# A helical minibinder for a DUF2190 domain-containing protein

Target, a DUF2190 domain-containing protein from Betaproteobacteria: MIIDKRNEFASATALNTGGAGTYNVGNVIDLSVPHDLGGDGALYLVIQADTTITAGASGTVAFQLVSDAGSALETDGSQTVHFSTGTRTVGDGIPAGTVLAAVQLPMEGSKPYERFIGIQQVTGTAAVTAGKINAFLTPDVARWKAYDSPSQV

Starting binder, 93 residues: SIRRENRRLFRRMEERFEELRRRGMSPEEVYQMLRNYMIEFLRINRVYYGSPAGERLLYMLSRMFRRYVEEGMSLEEIFRIILLMFKEMAKFQ

The two are predicted to dock like this:
């Protein structure tokens, strides 16, 4: 089974435990190089908890899709944020299996994607104490009419 | 509706897992059950399982299952994690 890892940000990737702040998680994808999704151009971002995510009291986490001109994605607010899950209180734990995002990538609009794209963890209040995520790009599947073959006899 | 079909699918998954539990189950039997239900889930949600997106989701299922087994997780716990993932994915419809 061969999957193009160039469309994968994270695979059972441990979250940062450094406390409140913004952290790059997983791999950075370089949009200036070919990557093969086999689709017709519409992409979905999937982020999910691979293992239960835990944090200190009142800890929060958000995940965001960002781009930057450099491969060392900035965490100081100069990076372009294209999507955020929004802040989520960790509480008793975000269970393994939870889908944190399953969204079509925002279209070009007023914020073009820069060369390097990646996932950032935004931790609030208290540190994440455990947890791993999976994060990857996949073609838009929910509303795809371009793949007519299964509905055709 | 898609929501109603998904709810019926989740009930069938629970029923089938209980049946396997009573008969004795192996990792391969549980994996094949989960894979077959992922294919049905994709169909309900209008994804061809042979498309690139379908293949990626099936690969993710395979990788998660294999890793959970290798880490010594019980088949019941693995089933509950994967069922939660299906339910969560259905919310993004």
């Amino acid at each position: 089974m061969i999957i193009d890892k160039r469309n994968e940000f994270a695979s059972a990737t441990a979250l940062n435990t450094g406390g409140a702040g913004t952290y790059n998680v997983g791999n950075v994808i370089d949009l200036s190089v070919p990557h093969d999704l086999g689709g017709d151009g519409a992409l979905y971002l999937v982020i999910q908890a691979d293992t239960t995510i835990t944090a200190g009291a009142s800890g929060t986490v958000a995940f965001q899709l960002v781009s930057d001109a450099g491969s060392a994605l900035e965490t100081d607010g100069s990076q372009t944020v294209h999507f955020s899950t929004g802040t989520r209180t960790v509480g008793d734990g975000i269970p393994a299996g939870t889908v944190l995002a399953a969204v079509q990538l925002p279209m070009e609009g007023s914020k073009p994607y820069e060369r390097f794209i990646g996932i950032q963890q935004v931790t609030g209040t208290a540190a994440v104490t455990a947890g791993k995520i999976n994060a990857f790009l996949t073609p838009d599947v929910a509303r795809w009419k371009a793949y007519d073959s299964p509905s055709q006899v | 509706s898609i929501r109603r079909e998904n709810r019926r699918l989740f009930r069938r998954m629970e029923e089938r897992f209980e049946e396997l539990r009573r008969r004795g189950m192996s990792p391969e039997e549980v994996y094949q059950m989960l894979r077959n239900y992922m294919i049905e889930f994709l169909r309900i949600n209008r994804v061809y399982y042979g498309s690139p997106a379908g293949e990626r989701l099936l690969y993710m299922l395979s990788r998660m299952f294999r890793r959970y087994v290798e880490e010594g997780m019980s088949l019941e716990e693995i089933f509950r994690i994967i069922l939660l993932m299906f339910k969560e994915m259905a919310k993004f419809q």

The site was a face of strands and adjoining loops. Binder helix 3 lay across the target's Gln48 and Phe136, near the charged Glu8 and Asp50, while helix 4 followed the target from Pro95 to Ala102. Nothing here was measured: all structures and binding effects were computational predictions.

Each round compared a variant, carrying one or more swaps in the binder, with the best design so far, called the working design.

## The end of helix 4

Round 1 tried p.Phe92Trp, and the variant was predicted to bind better than the starting design. Binder Phe92 had rested on the target's Val99, Ala101 and Ala102. Tryptophan kept those contacts, reached target Leu100 and Val103, and hydrogen-bonded to the Val99 backbone. Its broader ring and NH group probably suited this nonpolar strand, outweighing contacts lost elsewhere with target Val141 and Gln48. The variant became the working design.

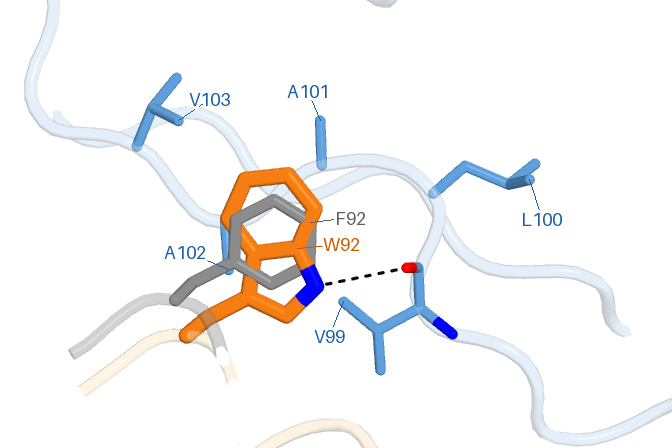
The p.Phe92Trp swap beside target Val99 to Val103, with the old side chain gray, the new one orange and target residues blue. Only one of the repeated predictions is pictured each time, with dashes for its possible hydrogen bonds; the text goes by what most predictions agree on, which may be fewer bonds.

## Helix 3 and its neighbors

Round 2 looked at p.Arg46Val + p.Arg63Asn + p.Arg67Asn + p.Ile81Ser, and the predicted call was much reduced binding. Binder Arg63 and Arg67 had formed salt bridges with target Glu8 and Asp50, Ile81 had touched target Ala96, and loop residue Arg46 had only grazed the target. Short, neutral asparagines could not replace salt bridges, but the variant could not be placed reliably on the target, and no single swap could be blamed.

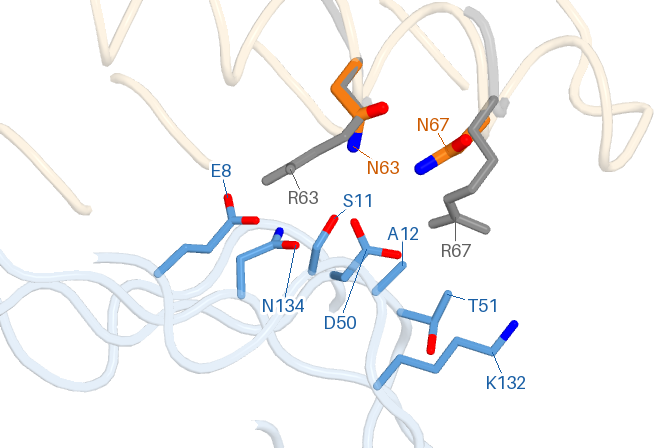
The p.Arg63Asn and p.Arg67Asn swaps, laid onto the earlier pose near target Glu8, Ser11 and Asp50.

With p.Tyr59Met + p.Arg67Val + p.Leu84Asn + p.Glu88Asp in round 3, the binder was expected to bind far less avidly. No dependable arrangement emerged. Binder Tyr59 had met target Ile3, Arg67 had paired with Asp50, and on helix 4 Leu84 and Glu88 had covered the target between Pro95 and Val99. Lost charge, nonpolar surface or reach could each have contributed.

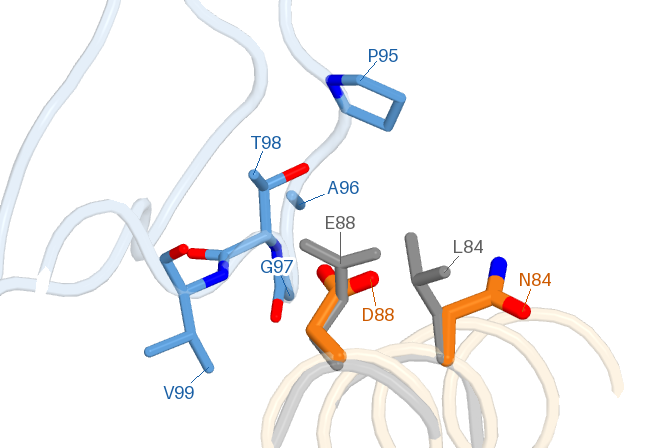
The p.Glu88Asp and p.Leu84Asn swaps, laid onto the earlier pose along target Pro95 to Val99.

In silico, round 4's p.Arg3Thr + p.Ala53Ser + p.Tyr59Arg lowered affinity. Binder position 3 stayed clear of the target. At 53, serine traded alanine's contact with target Trp144 for hydrogen bonds to Thr138 and the Pro139 backbone. Binder Arg59 found no lasting partner where tyrosine had met target Ile3, and Glu55 left target Met1. The new hydrogen bonds apparently did not make up for the losses.

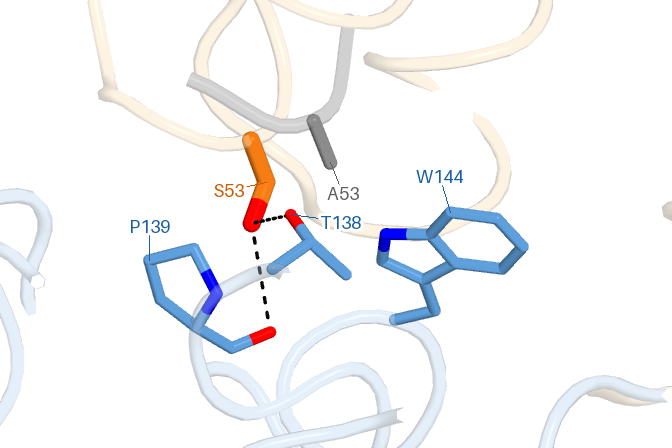
The p.Ala53Ser swap with target Thr138, Pro139 and Trp144.

Round 5 set p.Ala53Glu + p.Arg56Tyr + p.Trp92Leu against the working design, which remained by far the better predicted binder. The variant's placement was uncertain. It put a charge where binder Ala53 had touched target Trp144 and gave up the Trp92 ring. It also removed Arg56, which had bound the target's Glu8 and Asp4 backbone while leaning on Ile3 and Phe136. These effects could not be separated.

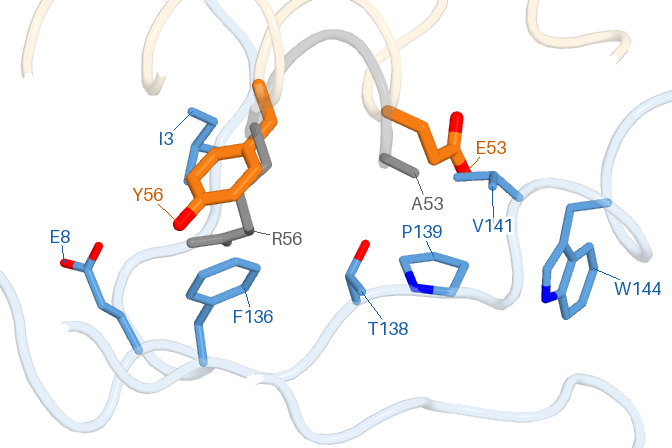
The p.Arg56Tyr and p.Ala53Glu swaps near target Ile3, Glu8, Phe136 and Trp144.

Round 6 looked at p.Tyr59Arg alone, and the prediction was sharply reduced binding. Binder Tyr59 had lain against target Ile3, and with arginine the complex had no trustworthy geometry. Losing nonpolar contact, or adding positive charge between binder Arg56 and Arg63, might have been costly in this setting. Why round 4 suffered less with the same swap was unclear.

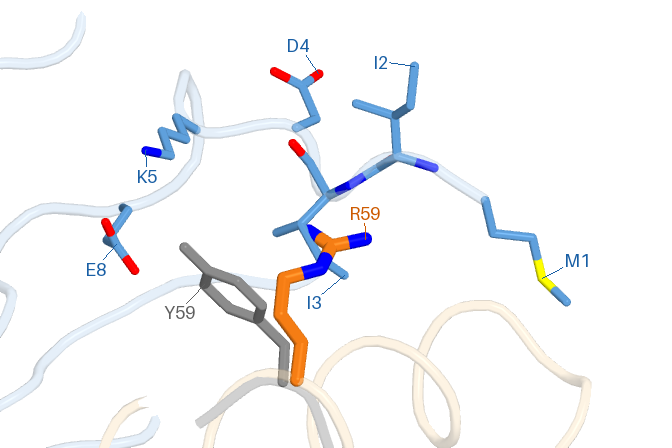
The p.Tyr59Arg swap, laid onto the earlier pose near target Ile3, Asp4 and Glu8.

Carrying p.Arg56Gln + p.Met64Asn + p.Arg67Asn + p.Met85Ser, the round 7 binder was expected to hold the target much less tightly. The binder's arginines had paired with target Glu8 and Asp50, and its methionines had touched target Gln48 and Gly97. Smaller, neutral polar residues plausibly weakened both kinds of contact, although the modelled position was too doubtful to show this.

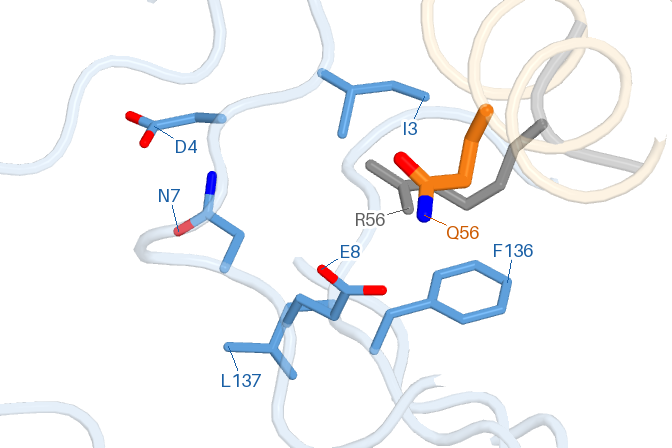
The p.Arg56Gln swap near target Ile3, Asp4, Glu8 and Phe136.

In round 8, p.Ala53Tyr + p.Arg56Ser + p.Tyr59Arg + p.Trp92Phe greatly raised computed affinity. The binder settled into a different position. Its Tyr53 left alanine's partner, target Trp144, for a hydrophobic patch of Tyr44, Val46 and Phe136. Ser56 kept the contact with target Phe136 but gave up arginine's polar bonds, and Arg59 now formed a salt bridge with target Asp4. Phe92 lost tryptophan's hydrogen bond and its contact with target Leu100, but still covered the strand.

Elsewhere, binder Leu57, Met60 and Met85 gained contacts with target Phe136, Val46 and Gln48, respectively, while Arg63 lost its hydrogen bond to target Ser11. Perhaps the small serine let the ring at 53 settle in, and the shift gave Arg59 the partner it had lacked. Credit belonged to the set, and all four swaps entered the working design.

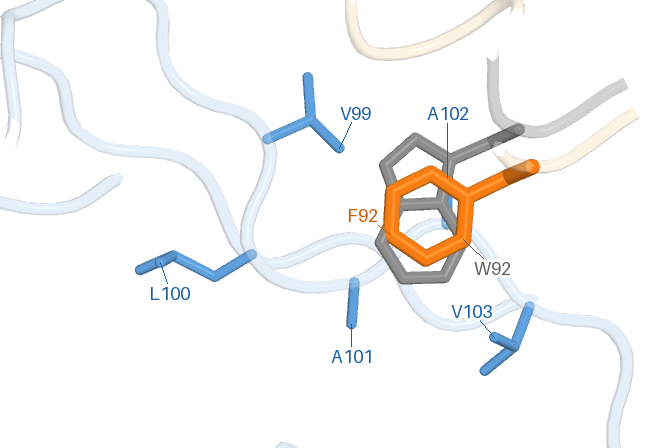
The p.Trp92Phe swap beside target Val99 to Val103.

## The binder loop and the polar edge

Round 9 compared p.Arg46Gly + p.Tyr49Pro + p.Met89Leu with the working design, and the variant was the better predicted binder. Binder loop positions 46 and 49 had no lasting target contact before or after. Leu89 touched target Val99 as methionine had, and binder Met85 left target Gln48. The contacts did not explain the gain, though glycine and proline might have helped the loop turn. All three swaps were carried forward.

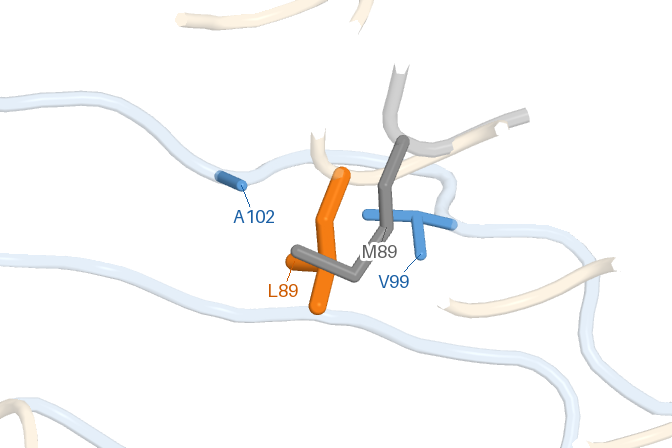
The p.Met89Leu swap near target Val99 and Ala102.

Round 10 examined p.Arg63Gln, and the predicted call was essentially unchanged binding. Binder Arg63 had formed a salt bridge with target Glu8, whereas glutamine only brushed Glu8 and Ser11. That bridge therefore seemed to add little, as is common for ion pairs that compete with water. The working design kept arginine.

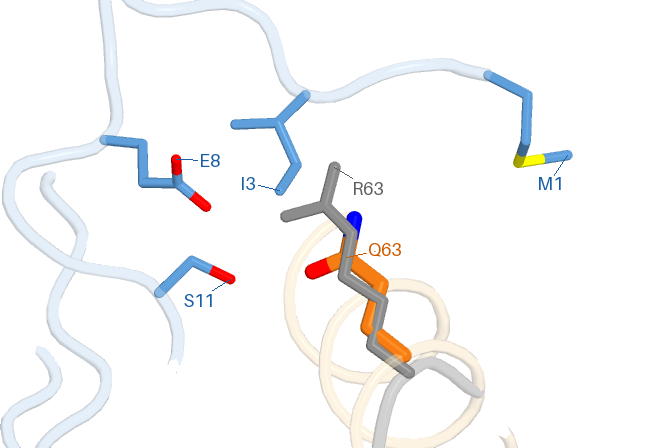
The p.Arg63Gln swap near target Glu8 and Ser11.

## The contact faces of helices 3 and 4

With p.Leu57Phe + p.Tyr68Arg + p.Glu88Ile + p.Leu89Ala in round 11, the binder was predicted to bind far more weakly. Binder Leu57 had met target Phe136, and Leu89 target Val99. Tyr68 and Glu88 had hydrogen-bonded to the target backbone at Asp50 and Val99. Isoleucine's side chain could form no such bond and alanine offered less surface, but the variant found no convincing fit, leaving the cause open.

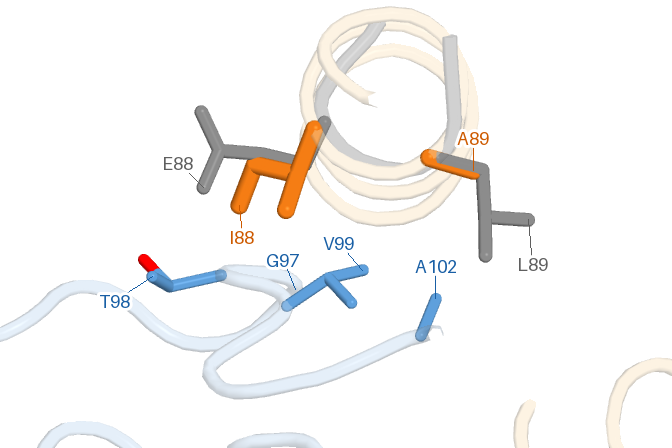
The p.Glu88Ile and p.Leu89Ala swaps, laid onto the earlier pose near target Thr98 and Val99.

In silico, round 12's p.Tyr53Arg cut affinity severely. Binder Tyr53 had nestled against the target's Tyr44, Val46, Phe136 and Thr138. Arginine retained Tyr44 and Thr138, hydrogen-bonding to the latter through its own backbone, but lost Val46 and Phe136. The binder moved, parting its Leu57 from target Phe136, Met60 from Asn134 and Arg67 from Ser11. This single swap suggested that a flexible, charged chain could not replace a ring on the hydrophobic patch.

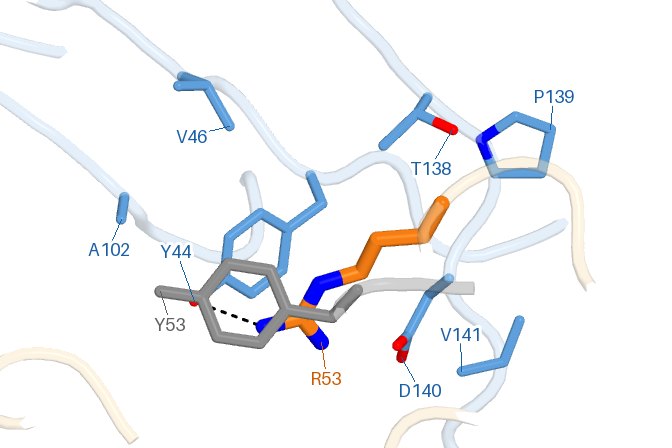
The p.Tyr53Arg swap with target Tyr44, Val46 and Thr138.

Between the working design and round 13's p.Gln32Glu + p.Leu42Phe + p.Leu84Gln + p.Phe92Leu, predictions strongly favored the working design. Binder positions 32 and 42, in helix 2, stayed off the target. Gln84 lost leucine's hold on target Pro95 and Gly97, and Leu92 kept target Val99 and Ala102 but missed Ala101 and Val103. Binder Met85 regained target Gln48, while Arg67 lost Ser11. Thinner nonpolar contact along helix 4 was a likely cause, though no swap was isolated.

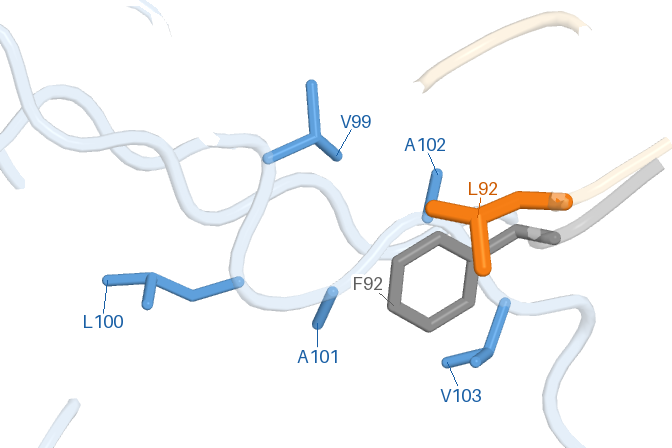
The p.Phe92Leu swap beside target Val99 to Val103.

Round 14 looked at p.Glu88Trp, and the forecast was a steep drop in binding. Binder Glu88 had lain along target Thr98 and Val99, accepting a hydrogen bond from the Val99 backbone. Tryptophan could not accept that bond and might have been too bulky. The variant's placement was unreliable, so this remained an inference.

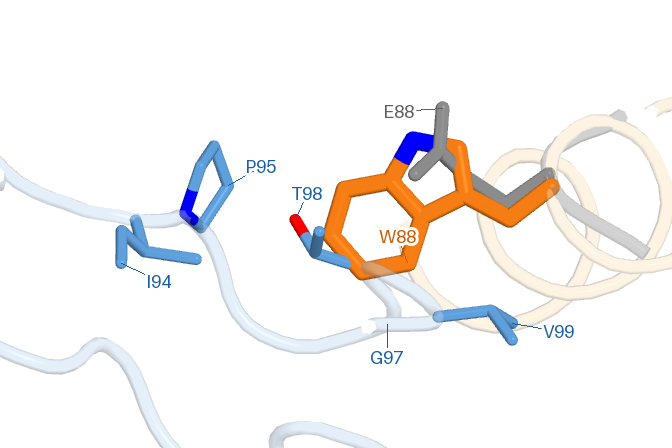
The p.Glu88Trp swap, laid onto the earlier pose near target Gly97, Thr98 and Val99.

Round 15's p.Arg63Lys + p.Leu84Tyr + p.Glu88Met was expected to bind much less avidly. Again no credible arrangement emerged. Lysine preserved the charge facing target Glu8, at a binder position that had tolerated glutamine, so helix 4 was the likelier cause. Tyrosine might have crowded target Pro95 and Gly97, and methionine lacked the carboxylate that had bonded to the target's Val99 backbone.

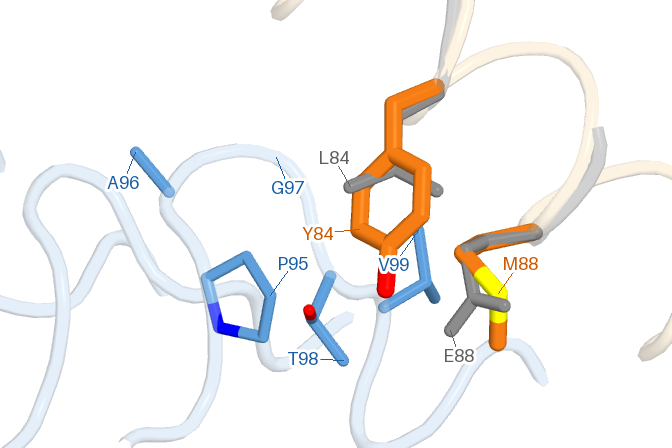
The p.Leu84Tyr and p.Glu88Met swaps, laid onto the earlier pose along target Pro95 to Val99.

In round 16, p.Tyr53Ala + p.Leu57Val + p.Ile81Val greatly lowered modelled affinity. Binder Ala53 left the hydrophobic patch and only skimmed target Thr138 and Pro139, while Val57 scarcely reached target Phe136. Val81 still touched target Ala96, but binder Arg67 lost its hydrogen bonds to target Ser11 and Asn134. The smaller side chains at 53 and 57 probably left the patch underfilled, in keeping with round 12.

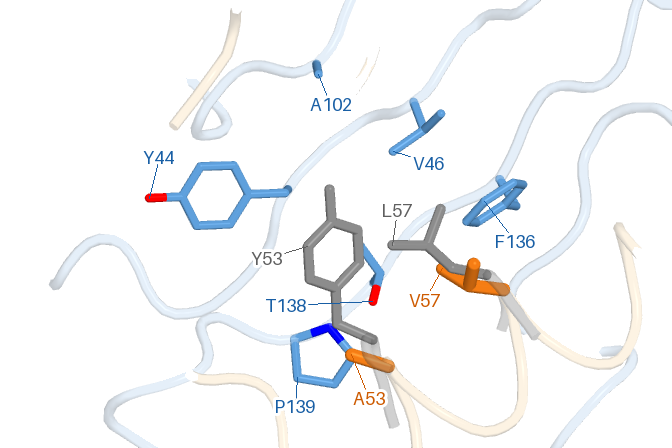
The p.Tyr53Ala and p.Leu57Val swaps with target Tyr44, Val46 and Phe136.

## The whole interface

The best design came from round 9, with a confidently modelled interface and far better predicted binding than the start. It carried p.Arg46Gly + p.Tyr49Pro + p.Ala53Tyr + p.Arg56Ser + p.Tyr59Arg + p.Met89Leu, with position 92 back at phenylalanine.

Final binder: SIRRENRRLFRRMEERFEELRRRGMSPEEVYQMLRNYMIEFLRINGVYPGSPYGESLLRMLSRMFRRYVEEGMSLEEIFRIILLMFKELAKFQ

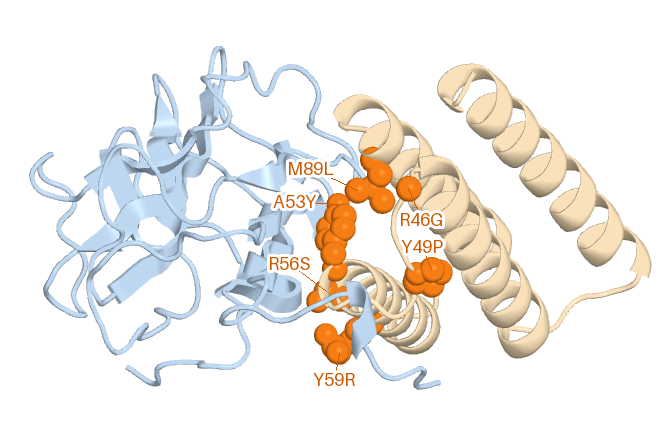
The whole final complex, with the target pale blue, the binder pale orange and side chains that differ from the start as orange spheres.

On helix 3, the predictions favored an aromatic ring at binder position 53 against the target's Tyr44, Val46 and Phe136, supported by a small Ser56 and nonpolar Leu57 and Met60. They also favored keeping binder Arg67 and Tyr68 at target Asp50, although neither was changed alone. Position 63 accepted neutral glutamine.

On helix 4, they favored glutamate at binder position 88, bonded to the target's Val99 backbone, between leucines at 84 and 89. Position 92 was best served by a ring over target Val99 to Val103: tryptophan beat phenylalanine in the early pose, but the two were never compared in the later one.

The predictions most directly discouraged arginine at binder position 53 and tryptophan at 88. Evidence from combined swaps also weighed against shrinking 53 and 57, making 84 polar or putting leucine at 92. Arginine at 59 depended on its setting, costly alone but part of the best design, so the round 8 swaps were safest treated as a unit.